Student: The target is a DivIVA domain-containing protein from Streptosporangiaceae: MRDRHLVDDVNEPASRYAFDVVMRGYDRHLVHDLLQRVEKTLTGTANELERITPDAIRMAKLKVAFRGYHRSQVDAALLDCVRRLEKA

The starting nanobody, numbered sequentially along the chain, is: EVQLVESGGGLVQAGESLRLSCAASGSISGITFTGWYRQPPGKQREGVAAIDRSGITAYAESVKGRFAISKANAKNTVYLQMNSLRPEDTAVYYCKVTVGNSDYWGQGTQVTVSS

Predicted complex (target, then binder):
């Protein structure tokens, strides 16, 4: 059974992004933090310092953890985040 | 409990640079967000720059391109490089960190930019 975790279960519908937990994936807390900032920015609930830009996402360096989110899945989600922010 | 010490403020001429430092101590392992805020004379405190634990930065529009936030994780210190300073940057600058749902503030350092 795959160990799949919903990324933002507090402030967003749980099904937007979901990732497999694998060995040597991206740190789950850092991915969660980043996606939360994206959603706050898109919904207009981010304050000036919480707001995130497409370029900031492109430059982000997510650490790899022993157990973390599948890197290719996260990379695809971040690309989607960039596109969503550029349309807003 | 987190203690913050800001340093690096002072009096400078317009166009000059300053670098502020914010050294954190205490229960620092849970810090998720560190920011610089400023309170200009007679005005409310406003956000200046922030950095999260992934190293992603954000800036107030008024300082973009002039100010840069960075961190030295080994020293538990966050820096604010302030270039091309202008008189309107005059303020008391405060460091803030977030741990869980709690914010901790430093005591502030004065920056005065004369024309």
């Amino acid at each position: 059974m795959r160990d799949r975790h919903l990324v933002d279960d507090v402030n967003e519908p749980a099904s937007r992004y979901a990732f497999d937990v694998v060995m040597r994936g991206y740190d789950r807390h850092l991915v969660h933090d980043l996606l939360q900032r994206v959603e706050k920015t898109l919904t207009g609930t981010a304050n000036e310092l919480e707001r995130i830009t497409p370029d900031a996402i492109r430059m982000a360096k997510l650490k790899v953890a022993f157990r973390g989110y599948h890197r290719s899945q996260v990379d695809a989600a971040l690309l989607d985040c960039v596109r969503r922010l550029e349309k807003a | 409990e987190v203690q913050l010490v800001e340093s690096g403020g002072g009096l400078v001429q317009a166009g000059e640079s300053l670098r502020l430092s914010c050294a954190a101590s205490g229960s620092i392992s849970g810090i998720t967000f560190t920011g610089w805020y400023r309170q200009p004379p007679g005005k409310q405190r406003e956000g200046v720059a922030a950095i999260d634990r992934s190293g992603i930065t954000a800036y107030a529009e008024s300082v973009k391109g002039r100010f840069a936030i960075s961190k030295a994780n080994a020293k538990n210190t966050v820096y604010l490089q302030m270039n091309s300073l202008r008189p309107e940057d005059t303020a008391v600058y405060y460091c803030k960190v977030t741990v869980g749902n709690s914010d901790y503030w430093g005591q502030g350092t004065q920056v005065t930019v004369s024309s």

Tutor: The structures and effects we discuss all come from prediction, with no binding measurements behind them.

Student: What does the nanobody substitution S54→L, in CDR2, do?

Tutor: It is predicted to stabilize the complex and becomes the baseline. The starting design has no reliable placement on the target, whereas L54 settles against target L30, L34 and L62. Replacing a small polar side chain with a hydrophobic one probably provides an anchor among these leucines.

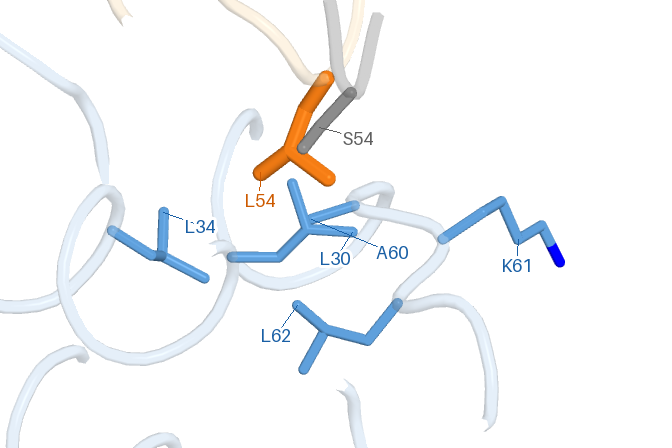
S54→L near target L30, L34 and L62, with the old side chain gray, the new one orange and target residues blue. In every panel, a dashed line is a polar contact in that particular model; the discussion ignores those that don't recur across predictions.

Student: Next come S29→F in CDR1, A50→L in CDR2, and G100→E and N101→Y in CDR3.

Tutor: That variant ranks far lower, and its position on the target becomes uncertain. Of the four original residues, only A50 makes steady contact, with target L49. Leucine might crowd that spot, but no substitution is tested separately.

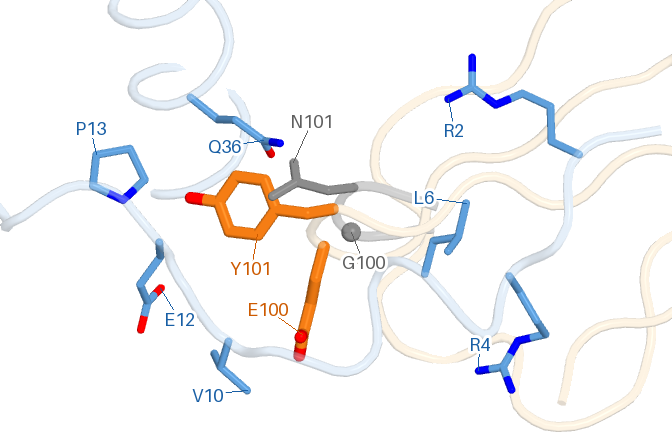
G100→E and N101→Y, with target residues including R2, R4, E12 and Q36.

Student: What about L54→Y, I56→A, G100→D and S102→R?

Tutor: The calculation strongly disfavors them and finds no dependable arrangement. They alter the leucine anchor and shorten I56, which rests against target A56. Either could matter, as could the new CDR3 charges.

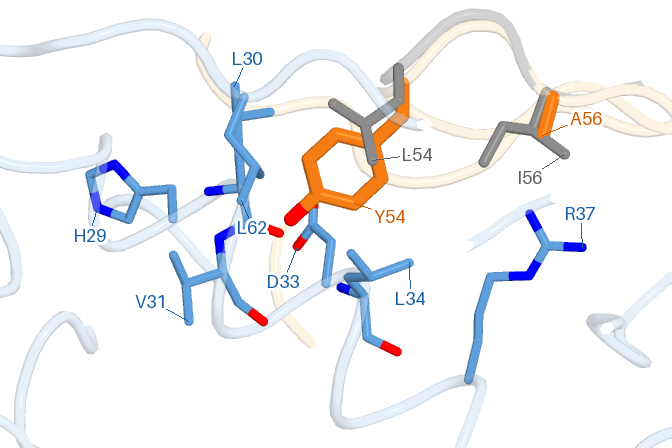
L54→Y and I56→A overlaid on the baseline pose, near target L30, L34, R37 and L62.

Student: And A58→S, in CDR2?

Tutor: This is a better predicted binder, so we keep it. Serine preserves alanine's contact with target L49 and adds hydrogen bonds to that residue's backbone and to target R37. These apparently outweigh a lost hydrogen bond between the nanobody's E61 backbone and target E48.

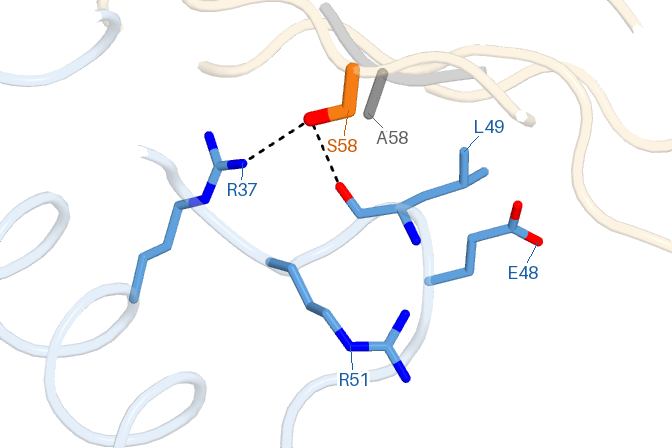
A58→S beside target R37, E48 and L49.

Student: How does R53→E, also in CDR2, fare?

Tutor: It is expected to be a much weaker binder. R53 lies against target L30 and forms a salt bridge with target D33. Glutamate would put like charges together, which may be why the nanobody no longer docks convincingly.

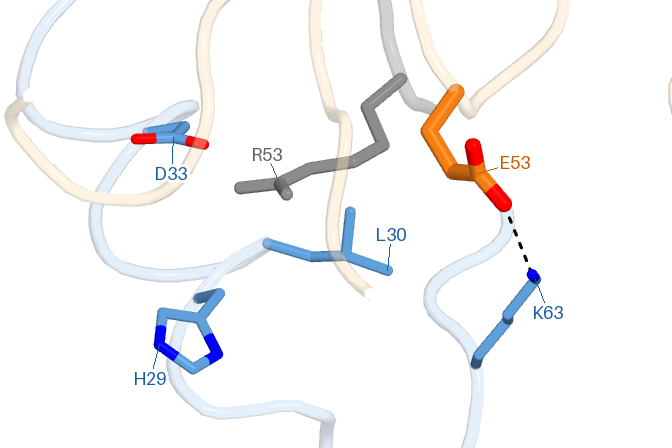
R53→E with target H29, L30, D33 and K63.

Student: And the uncharged R53→M?

Tutor: It also ranks far lower, with no clear placement. Methionine offers a long nonpolar chain but cannot pair with target D33. Repulsion alone therefore seems insufficient to explain the previous round: arginine's salt bridge probably matters itself.

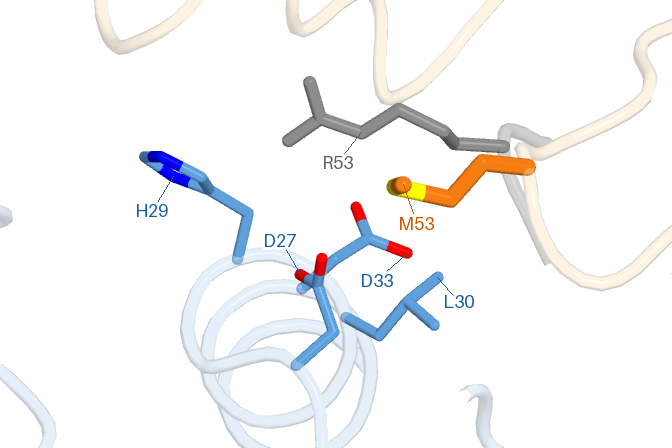
R53→M with target H29, L30 and D33.

Student: Suppose we combine I28→T, F33→M, L54→F and S58→N.

Tutor: The set is predicted to destabilize the complex greatly, leaving its geometry unresolved. I28 has no steady contact, but the leucine anchor, S58's hydrogen bonds and F33's contacts with target L49 and E50 are all at stake. We cannot single out a cause.

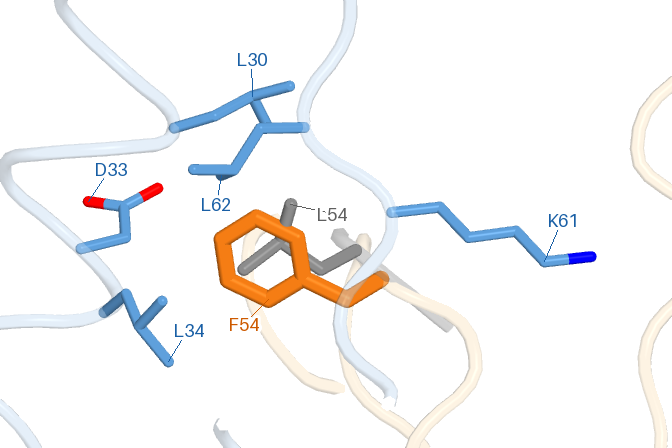
L54→F near target L30, L34 and L62.

Student: What about F33→M in CDR1 with I56→L in CDR2?

Tutor: The calculation favors this pair, which joins the baseline. M33 keeps the contact with target E50 and trades L49 for R37. L56 rests on target A60, where isoleucine only grazes several residues. Both may fit more snugly, though their contributions cannot be separated.

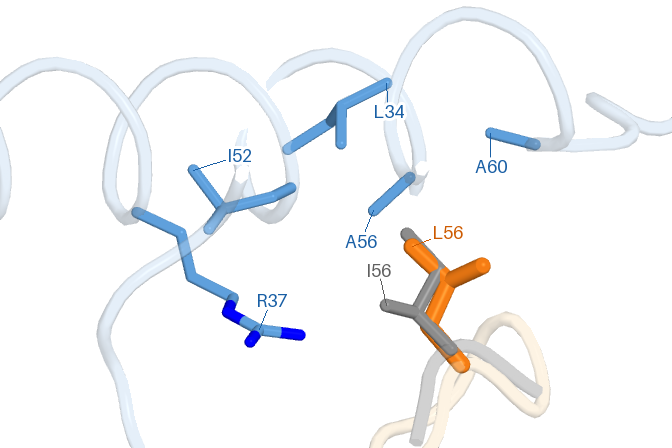
I56→L among target L34, R37, I52, A56 and A60.

Student: Then L56→Y with Y59→F?

Tutor: The result is a much poorer predicted binder. Y56 meets target R37 and A56 instead of A60, while position 59 only brushes the target with either ring. Tyrosine may be too bulky for leucine's niche, but the hydroxyl lost at 59 could also matter.

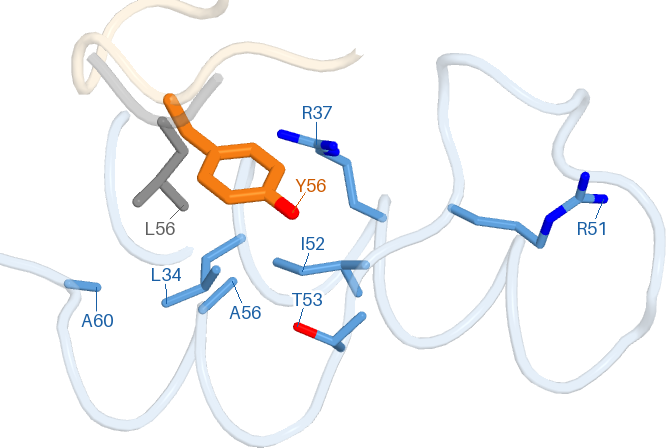
L56→Y near target R37, A56 and A60.

Student: What happens with L54→Y alone?

Tutor: It ranks far lower, and the docking becomes unreliable. This time one substitution is responsible. The patch formed by target L30, L34 and L62 seems to suit branched leucine much better than a large ring bearing a hydroxyl.

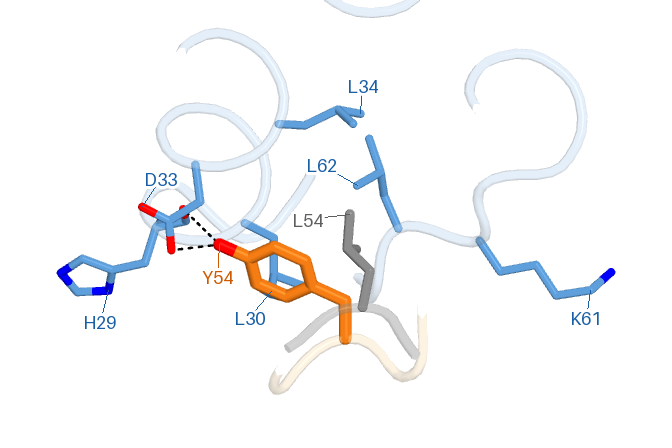
L54→Y near target L30, L34 and L62.

Student: Consider L54→F, L56→Y, S58→G and Y59→K together.

Tutor: They are heavily disfavored by the calculation, with no trustworthy placement. Rings replace both contacting leucines, glycine removes serine's hydrogen-bonding hydroxyl, and lysine adds charge near target L49. Several of these could contribute.

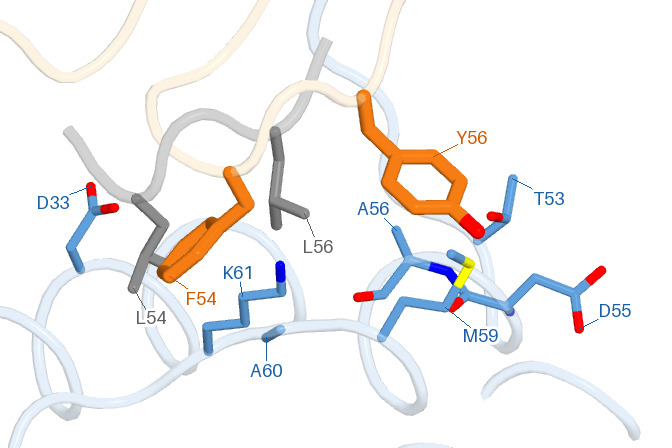
L54→F and L56→Y, with target residues including D33, A56, M59 and A60.

Student: Target R37 is positive, so how does S58→D do?

Tutor: We expect a far weaker binder, and no settled pose emerges. Serine's hydroxyl can donate and accept hydrogen bonds, suiting both the target's L49 backbone and R37. Charged aspartate only accepts, is larger, and may be repelled by nearby target E48.

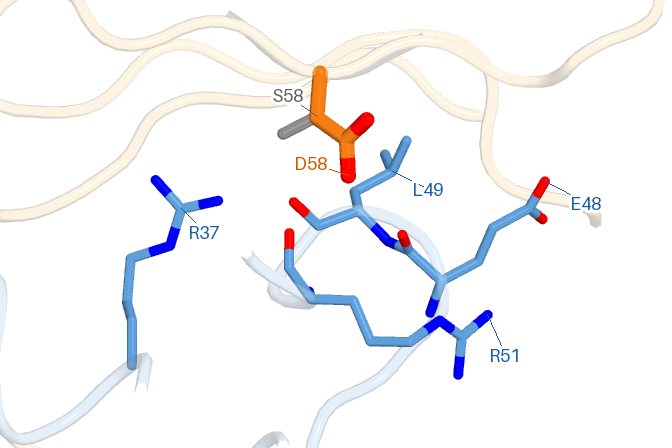
S58→D overlaid on the baseline pose, beside target R37, E48 and L49.

Student: And L54→M?

Tutor: It ranks lower, so leucine stays. Methionine reaches the same three target leucines and adds A60. The contacts don't explain the drop, though its greater flexibility might cost more to immobilize.

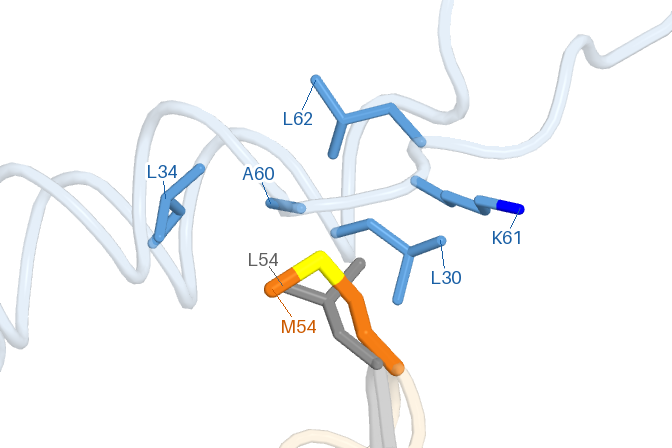
L54→M with target L30, L34, A60 and L62.

Student: What does T32→Y do in CDR1?

Tutor: It is predicted to stabilize the complex and is carried forward. Threonine hardly reaches target D33, whereas tyrosine lies against D33, Q36, R37 and E50 and hydrogen bonds to E50. A ring with a polar tip appears to suit this polar surface, even though the nanobody's M33 loses contact with R37.

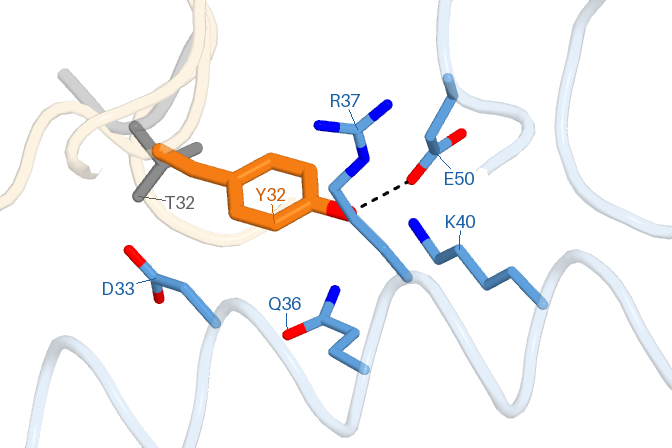
T32→Y among target D33, Q36, R37 and E50.

Student: How about L54→A?

Tutor: That gives a poorer predicted binder. Alanine only skims target L30 and loses L34 and L62, presumably leaving the patch underfilled. The nanobody's R53 gains contact with target H29, apparently without making up the difference.

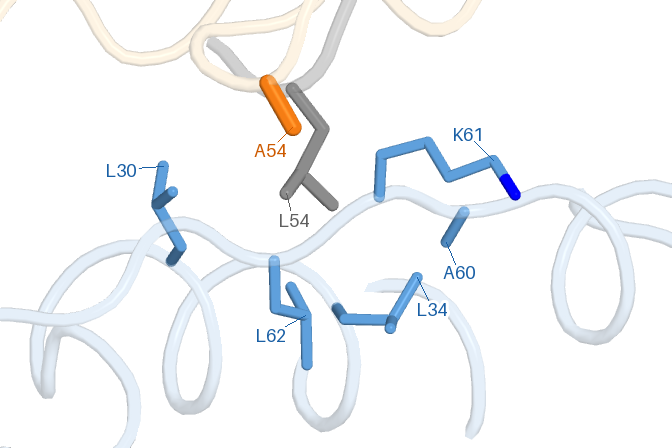
L54→A near target L30, L34 and L62.

Student: And R53→L with L54→F?

Tutor: A large destabilization is predicted, and the nanobody has no definite position. Losing the salt bridge to target D33 could suffice, judging from earlier rounds, so phenylalanine's own effect remains uncertain.

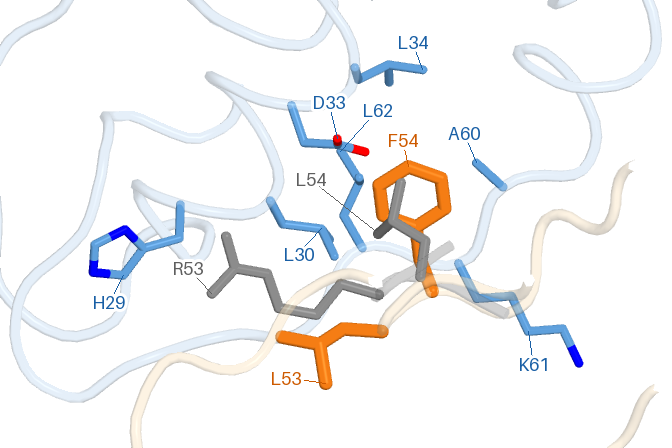
R53→L and L54→F near target L30, D33, L34 and L62.

Student: What about G100→N in CDR3?

Tutor: It ranks about level with the baseline, which we retain. Neither residue contacts the target steadily, consistent with the lack of effect.

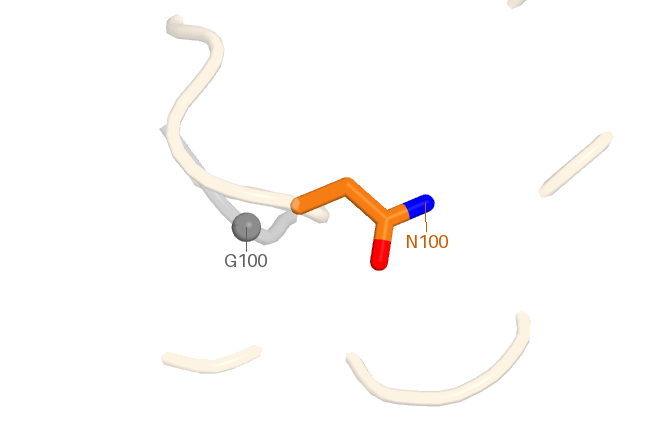
G100→N, with no target residue close enough to be drawn.

Student: How do G55→D, K96→Y, N101→G and S102→R fare together?

Tutor: They are favored by the calculation and enter the baseline. Position 96 exchanges a faint touch on target N47 for one on L49, and position 101 loses a marginal contact with target Q36. Positions 55 and 102 make no steady contact before or after. These contacts don't explain the gain, and no one substitution can be credited.

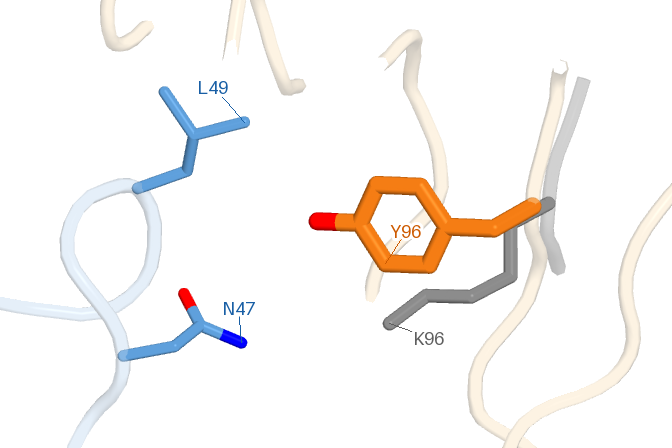
K96→Y near target N47 and L49.

Student: Which design comes out best overall?

Tutor: The one from that round ranks far above the start and has a confidently predicted interface: EVQLVESGGGLVQAGESLRLSCAASGSISGIYMTGWYRQPPGKQREGVAAIDRLDLTSYAESVKGRFAISKANAKNTVYLQMNSLRPEDTAVYYCYVTVGGRDYWGQGTQVTVSS

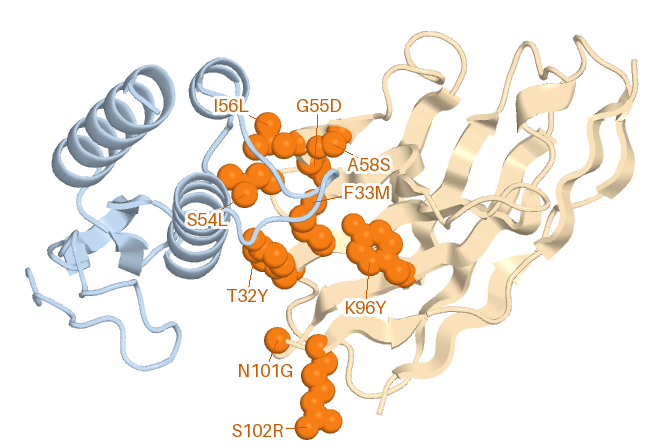
The final complex, with the target pale blue, the nanobody pale orange and side chains that differ from the start as orange spheres.

Student: So what does this target want from a binder?

Tutor: The predictions favor an interface carried mainly by CDR2, supported by CDR1. They prefer leucine at nanobody position 54, against target L30, L34 and L62, and arginine at 53, paired with target D33. At 58 they favor a small hydroxyl, which in the final model bonds to the target's L49 backbone. At 32 they favor tyrosine, spanning target D33, Q36, R37 and E50.

Aliphatic side chains complete the fit, with nanobody L56 on target A60 and nanobody M33 on target R37 and E50, though these are favored only as a pair. The nanobody's D52 forms a salt bridge with target R37, its Y37 and A50 meet target L49, and its G47 backbone hydrogen bonds to target E48.

The calculations argue against giving up arginine at 53, placing aspartate at 58, or using tyrosine, methionine or alanine at 54. Phenylalanine at 54 and tyrosine at 56 also look unpromising, but appear only alongside other substitutions.